Let's start with the patch of the target that the binder covers. It is mostly strand, with a short stretch of helix and a loop at one edge, and it mixes exposed aromatic rings with a good deal of negative charge. The target is the phage head closure protein from Intestinibacter bartlettii, possibly just one domain of it. The binder is a nanobody. Everything I describe, shapes and effects alike, comes from predicted complexes judged at their binding interface, not from measurements.

The target sequence: MRIDEIELVKKAYKSDKIGNQIEVLEKTTVFCEVKSISRTEFYQAAQSGMKPGAAFIIYLFEYDNQDTVIYNDVEYKVIKTYKINENDIELTCERVIG

The starting nanobody, our first baseline: EVQLVESGGGLVQAGGSLRLSCAASGSIISESNNRWYRQAPGKQRELVASITYKGNTLYVDSVKGRFTISRDNAENTLYLQMNSLKPEDTAVYYCWDDTRYGINNKYWGQGTQVTVSS

Backbone model:
């Protein structure tokens, strides 16, 4: 059973009370397995000019092409996806450095 | 403000059934991700079942085949049908709502006690 959680984030649009379309962030909390979030990867990325990364495995049915992941209040951008099998997808992510 | 009110808990014999309800206000259940959690005395709160806004369901292995999560969009209510109850199912059951929008998008109910006697 996957016990860690991430938020999948993407832009969405909703109508306000008077009919205007407004941009909102859709945040969907999903269960995950954390493949890697390494302090070693962080240090190596910083020295080589690479951004720190993370990888998460989630259920395929929960993925809806979101481009942003939040894990423990840290924001990541999804840079690659890989369908592992019929039920699982791996999200390879880079930390967003501001 | 989102409010979640659980009901339907109680005392039941092993092998019996209960249906828990979670009435929501301030959120739209059909657009939410929802879960049931439970917490037995002295233990950590644990997931029981989840249903996504798309209708996909997940169950922990210990309840799979016995429990069913569902919702009634017209009544804006989340349900947990619990069949073939066992003493180890004894816990306070909490509903959880992820509205999927806004800064503070996750909400908890106050819980309802389920006690399964042997």
């Amino acid at each position: 059973m996957r016990i860690d959680e991430i938020e999948l984030v993407k832009k969405a649009y909703k109508s306000d009370k008077i009919g205007n379309q407004i941009e909102v962030l859709e945040k969907t909390t999903v269960f995950c397995e954390v493949k890697s979030i390494s302090r070693t990867e962080f240090y190596q990325a910083a020295q080589s000019g690479m951004k720190p990364g993370a990888a998460f495995i989630i259920y395929l049915f929960e993925y809806d092409n979101q481009d942003t992941v939040i894990y423990n209040d840290v924001e990541y951008k999804v840079i690659k996806t890989y369908k592992i099998n019929e039920n699982d997808i791996e999200l390879t992510c880079e930390r967003v450095i501001g | 403000e989102v409010q979640l009110v659980e009901s339907g808990g109680g005392l039941v014999q092993a092998g019996g059934s209960l249906r828990l309800s979670c009435a929501a206000s301030g959120s739209i259940i059909s657009e939410s991700n929802n879960r049931w959690y439970r917490q037995a005395p002295g233990k950590q709160r644990e997931l029981v079942a989840s249903i996504t806004y798309k209708g996909n369901t997940l169950y922990v292995d210990s309840v799979k085949g016995r429990f069913t999560i569902s919702r009634d969009n017209a009544e804006n209510t989340l349900y947990l049908q619990m069949n073939s109850l066992k003493p180890e199912d004894t816990a306070v059951y909490y509903c959880w709502d992820d509205t999927r929008y806004g800064i503070n998008n996750k909400y908890w109910g106050q819980g309802t006690q389920v006690t399964v006697s042997s």

Both chains are numbered straight through from the first residue shown, so these are not standard antibody numbers. On the target, F31, Y59 and F61 supply the aromatic surface, E5, E7, E26 and E62 the acid, and T28 and T29 a polar strip. On the binder, all three CDR loops make contact.

We begin in CDR3 with R100K. In the baseline, the binder's R100 lies against target residues E26 and T28, forms a salt bridge with E26, and pairs backbone to backbone with K27. After R100K, the binder is predicted to hold on to the target more loosely than the baseline does, so R100 stays. K100 cannot be placed with confidence. Lysine keeps the positive charge, so charge alone is probably not enough here; arginine's larger, flatter head group may matter.

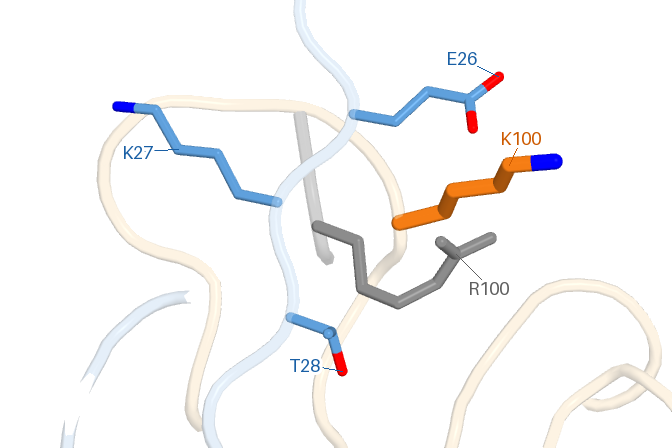
Close-up of R100K, old side chain in gray and new one in orange, with target residues E26, K27 and T28 in blue. In every panel, a dashed line is a polar contact in that particular model; the description keeps to bonds found in a majority of the models.

The next candidate is D98E, also in CDR3. D98 hydrogen-bonds to T29 on the target, both to its side chain and to its backbone. For D98E, predicted binding to the target is higher, and E98 joins the baseline. It keeps both hydrogen bonds and now also rests against T28 and T29, plausibly because glutamate is longer. There are costs: E98 sits near the target's E7, a like charge, and the binder's K106 loses its packing on T29.

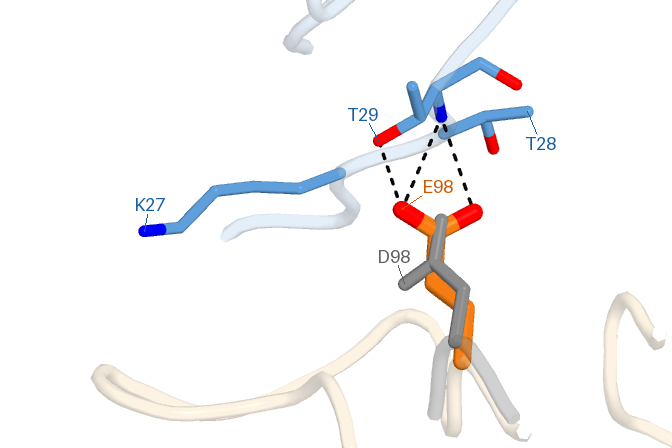
D98E beside target residues K27, T28 and T29.

Now a double mutation, T52R + Y101H. T52, in CDR2, only grazes F61 and E62. Y101, in CDR3, packs on K14, V24 and E26 and hydrogen-bonds to E26. The binding outlook for the pair is likely negative, and the baseline stands. R52 actually gains a salt bridge with E62 and a hydrogen bond to T28, but H101 keeps only its packing on E26. The lost tyrosine contacts may outweigh the gains, though the pair was never separated.

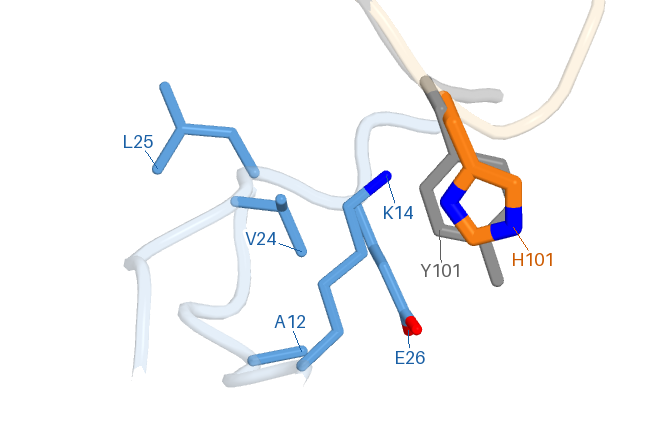
The Y101H half of the double mutation, with target residues A12, K14, V24, L25 and E26.

K106R comes next, in CDR3. K106 now has one main contact, a salt bridge with the target's E7. The K106R candidate is predicted to be a weaker binder than the baseline, so K106 remains. That is a puzzle, because R106 keeps the salt bridge, adds a hydrogen bond to T29, and even relieves the E98–E7 clash of charge. The contacts don't explain the result.

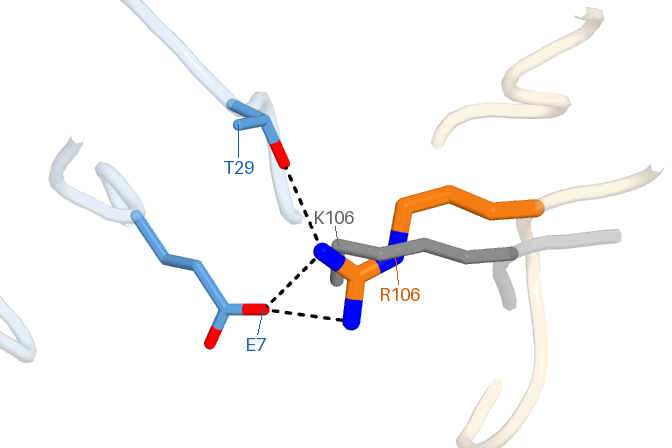
K106R near target residues E7 and T29.

Another pair: R35L + G102D. R35, in CDR1, makes a salt bridge with E5 and packs on F31. G102, in CDR3, lightly touches L25 and K27. After R35L + G102D, the binder is predicted to hold on much more loosely than the baseline does, and neither mutation is kept. Neither new side chain has a trustworthy position. Leucine cannot pair with E5, which is a likely part of the loss, but G102D may contribute too.

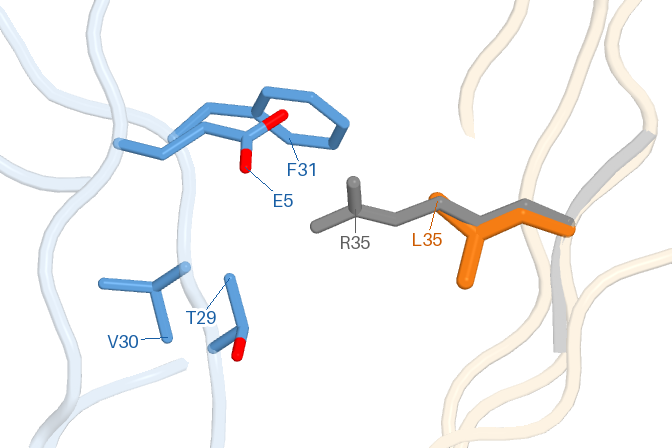
R35L laid onto the earlier design's pose, with target residues E5, T29, V30 and F31.

L58I is a gentler mutation, in CDR2. L58 packs on the target's F31, Y59 and F61. For L58I, predicted binding is steady, and the baseline keeps its leucine. I58 touches the same three rings, as you might expect from a side chain of equal size and greasiness.

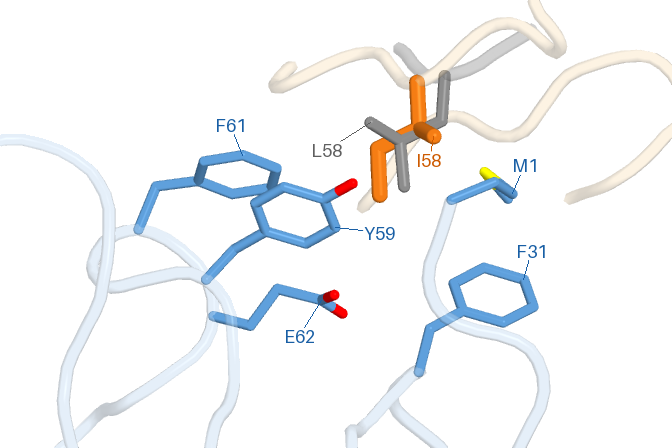
L58I among target residues M1, F31, Y59, F61 and E62.

Next, Y59E + E98D. The binder's own Y59, in CDR2, only brushes M1. E98 carries the packing and hydrogen bonds at T28 and T29 we have just seen. The binding outlook is strongly negative by prediction, and the baseline holds. Neither new side chain is confidently placed. Shortening E98 back to aspartate fits with a loss, but Y59E also adds negative charge, and we can't divide the blame.

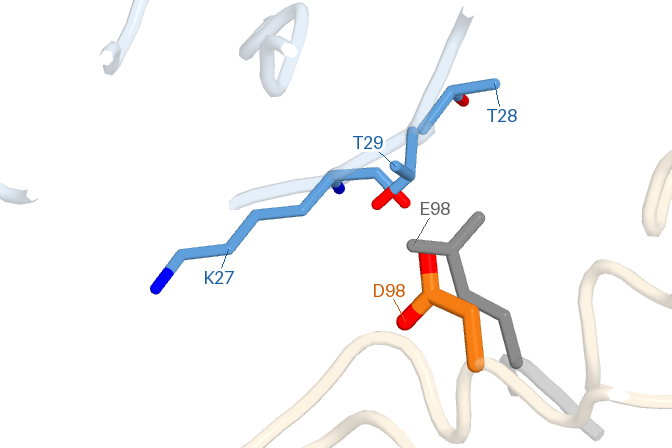
The E98D half of the pair, with target residues K27, T28 and T29.

Back to CDR1 for R35K, tried alone. R35 still bridges to E5 and covers F31. The R35K candidate is predicted to be a far weaker binder than the baseline, so arginine stays. K35 has no dependable position. As at R100, the charge survives and the binding doesn't, which suggests that arginine's bulk against F31 counts as well as its charge.

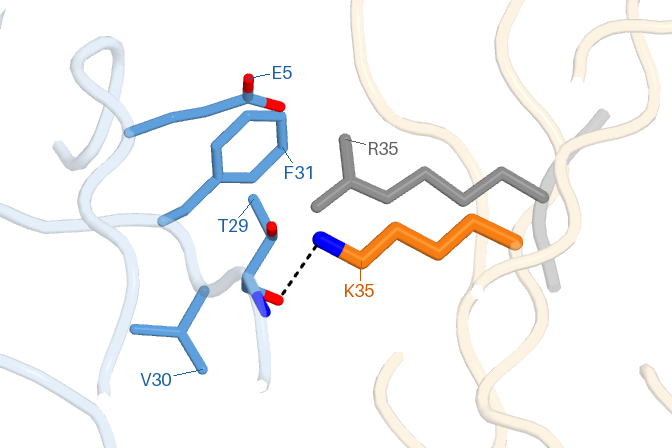
R35K with target residues E5, T29, V30 and F31.

E98T + Y101F changes two CDR3 neighbors. E98 holds T29 and leans on T28; Y101 packs on K14, V24 and E26 and hydrogen-bonds to E26. After both mutations, the binder is predicted to hold on much more loosely than the baseline does, and both are dropped. Neither replacement is confidently positioned. Phenylalanine lacks the hydroxyl tyrosine can offer E26, and threonine is shorter than glutamate, so either could hurt.

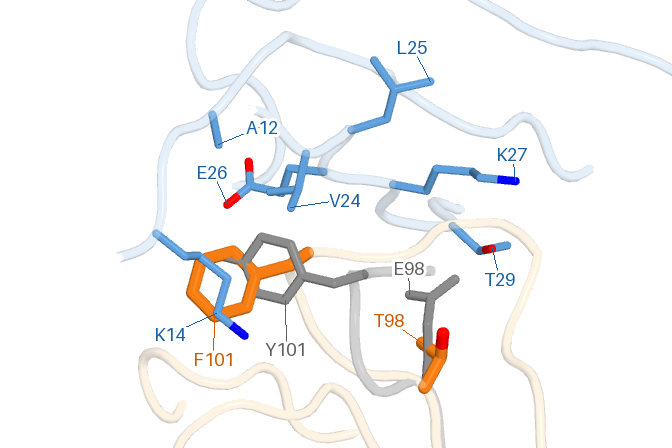
Y101F and E98T laid onto the earlier design's pose, with target residues A12, K14, V24, L25, E26, K27 and T29.

T52P returns to CDR2, where T52 grazes F61 and E62. For T52P, predicted binding is lower, and T52 stays. P52 has no steady contact with the target, and Y101 loses its hydrogen bond to E26. Proline is rigid and has no polar side-chain group, which may be why it suits this spot poorly.

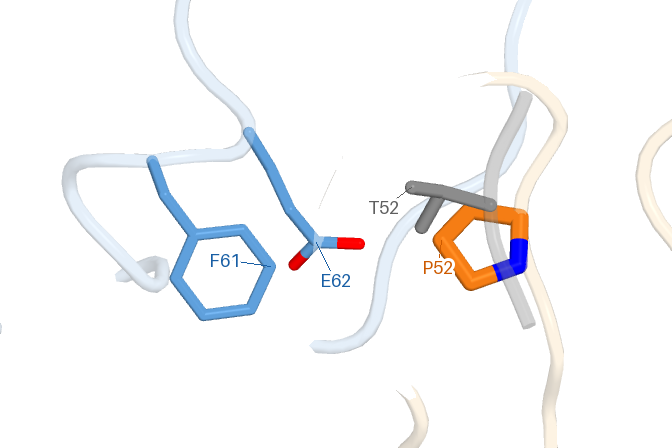
T52P near target residues F61 and E62.

Also in CDR2, S50Y. S50 is small and barely reaches F31. The binding outlook is likely positive, and Y50 enters the baseline. It packs on F31 and F61 and hydrogen-bonds to E62. L58 gives up its contacts with those two rings, but a large aromatic side chain with a hydroxyl seems a good match for rings beside an acid.

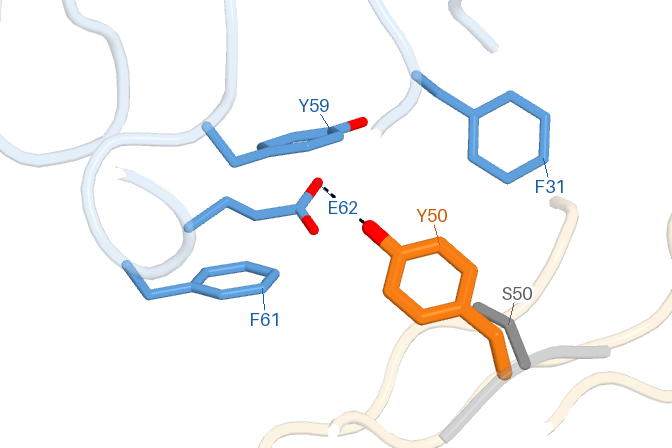
S50Y among target residues F31, Y59, F61 and E62.

N33V is in CDR1, where N33 lightly touches T28. The N33V candidate is predicted to be a far weaker binder than the baseline, so N33 is retained. V33 touches T28 just as lightly, so the contacts don't account for so large a drop. Valine's lack of polarity is one possible factor.

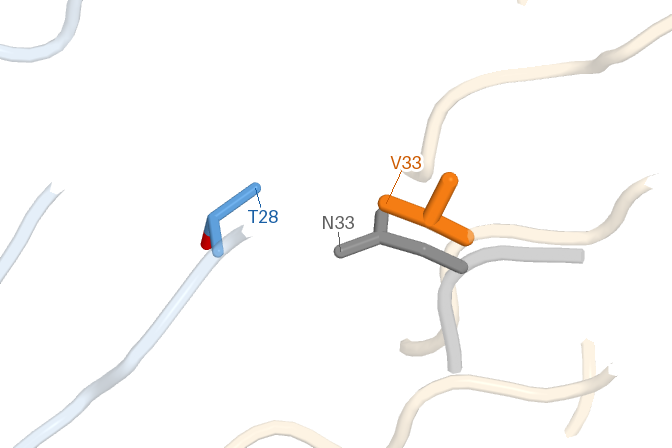
N33V beside target residue T28.

Then Y50S + N104D. Y50 packs on F31 and F61 and bonds to E62; N104, in CDR3, has no steady contact. After Y50S + N104D, the binder is predicted to hold on more loosely than the baseline does, and Y50 stays. S50 is back to grazing F31. L58 recovers its packing on F31, and I103 and N105 gain hydrogen bonds with K27, apparently without making up for the loss. D104 still touches nothing steadily, though its added charge could play a part.

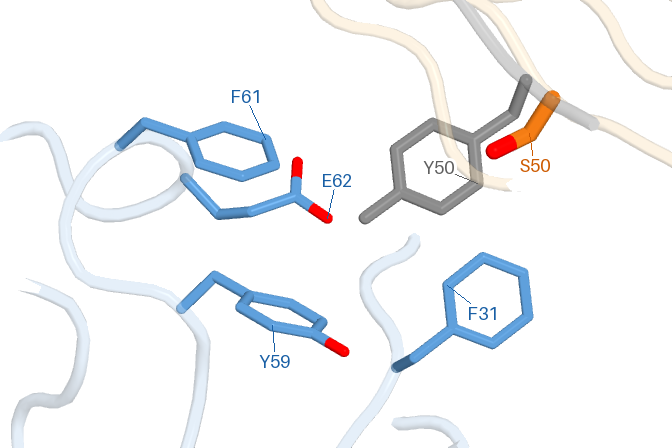
The Y50S half of the pair, with target residues F31, Y59, F61 and E62.

N33T + K54G pairs CDR1 with CDR2. N33 grazes T28, and K54 lightly touches F61, Y63 and D64. For this pair, predicted binding is lower, and the baseline is unchanged. T33 touches T28 as before, while G54, with no side chain, loses its contact. Y50 also leaves F61, and Y101 loses its bond to E26. Which mutation matters more is unknown.

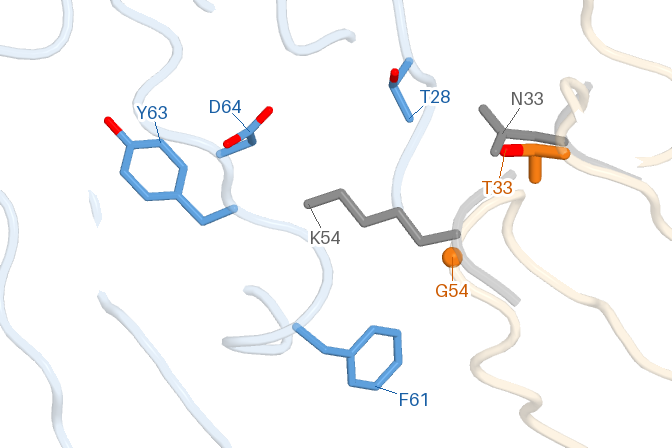
K54G and N33T, with target residues T28, F61, Y63 and D64.

N33D puts a negative charge where N33 grazes T28. The binding outlook is strongly negative by prediction, and asparagine stays. D33 still grazes T28, but Y50 loses F61 and Y101 loses K14. Added charge facing an acidic surface may hurt, yet uncharged V33 fared badly too, so charge can't be the whole story.

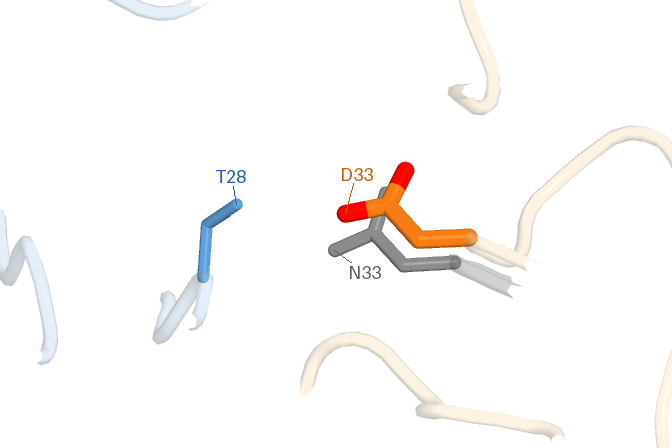
N33D beside target residue T28.

Now L58V + N105R. L58, in CDR2, currently packs on M1 and Y59; N105, in CDR3, lightly touches E7 and K27. The double candidate is predicted to be a stronger binder than the baseline, and both mutations carry forward. V58 packs on Y59 and F61. R105 forms a salt bridge with E7, hydrogen-bonds to K27's backbone and packs on K27. N33 also gains a hydrogen bond to T28, while K106 gives up its bridge to E7. Positive charge beside E7 is a reasonable explanation, but the two mutations were not tested apart.

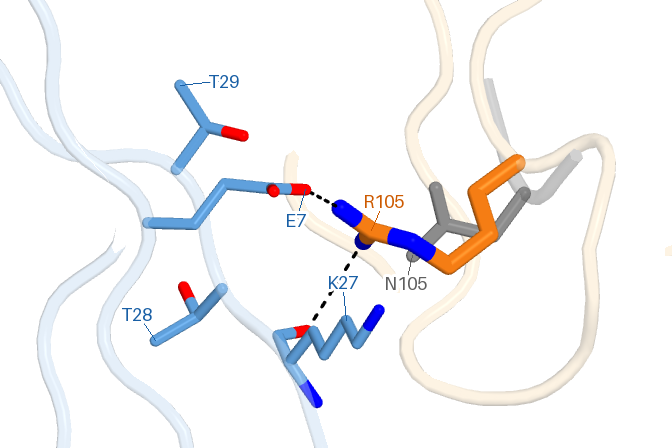
The N105R half of the pair, with target residues E7, K27, T28 and T29.

N34H is in CDR1, at a position with no steady target contact. After N34H, the binder is predicted to hold on about as tightly as the baseline does, and N34 is kept. H34 makes no steady contact either, which fits the flat result.

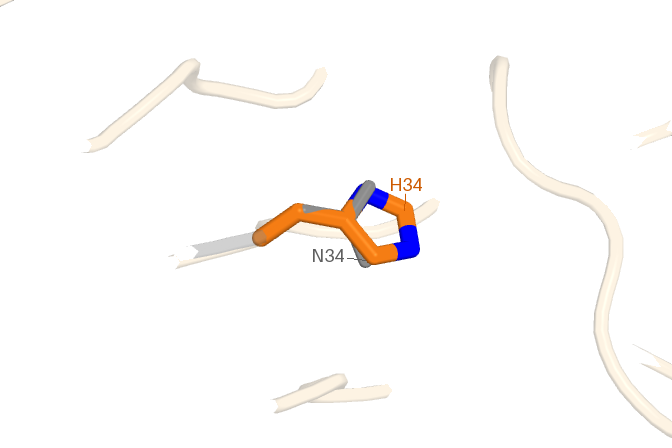
N34H, with no target residue close enough to draw.

And R35S + K106Y. R35 bridges to E5 and packs on F31; K106 now only grazes T29. For R35S + K106Y, predicted binding is much lower, and neither is adopted. Neither new side chain is placed with confidence. Serine is small and uncharged, so it can replace neither role of R35, though K106Y may add to the damage.

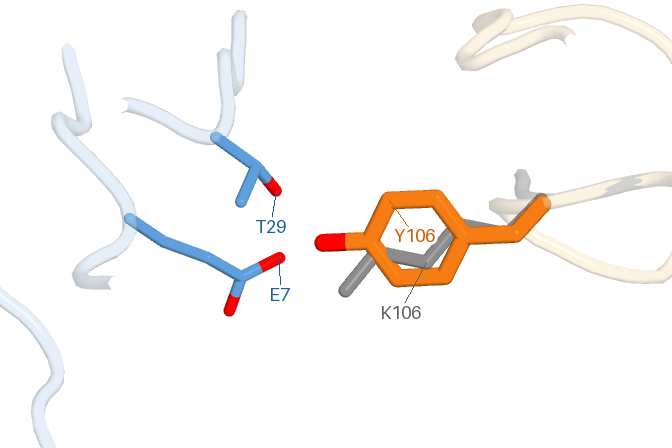
The K106Y half of the pair laid onto the earlier design's pose, with target residues E7 and T29.

So the best design overall is the baseline carrying D98E, S50Y, L58V and N105R. It is predicted to bind far better than the start, with moderate confidence in its interface: EVQLVESGGGLVQAGGSLRLSCAASGSIISESNNRWYRQAPGKQRELVAYITYKGNTVYVDSVKGRFTISRDNAENTLYLQMNSLKPEDTAVYYCWDETRYGINRKYWGQGTQVTVSS

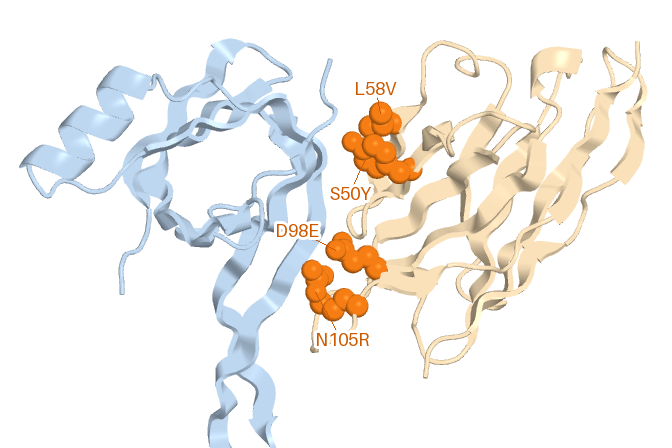
The whole complex, target in pale blue and binder in pale orange, with the changed side chains as orange spheres.

What does this target want from a binder? The predictions favor arginine at 35, against E5 and F31, and at 100, against E26; lysine fell short at both, so positive charge alone won't do. They favor glutamate at 98, long enough to pack on T28 and T29 while bonding to T29, despite E7 nearby. At 50 they favor tyrosine, which meets both F31 and E62. Tyrosine at 101 looks valuable against K14, V24 and E26, but its replacements always came with another mutation.

Position 58 wants a modest greasy side chain by Y59 and F61: leucine and isoleucine looked equal, and valine came in with R105. Arginine at 105 looks promising against E7 and K27, with the same caveat. Keep asparagine at 33 and lysine at 106, even though the contacts don't fully say why. Avoid proline at 52, and be wary of removing the side chain at 54. Position 34 seems tolerant, at least of histidine.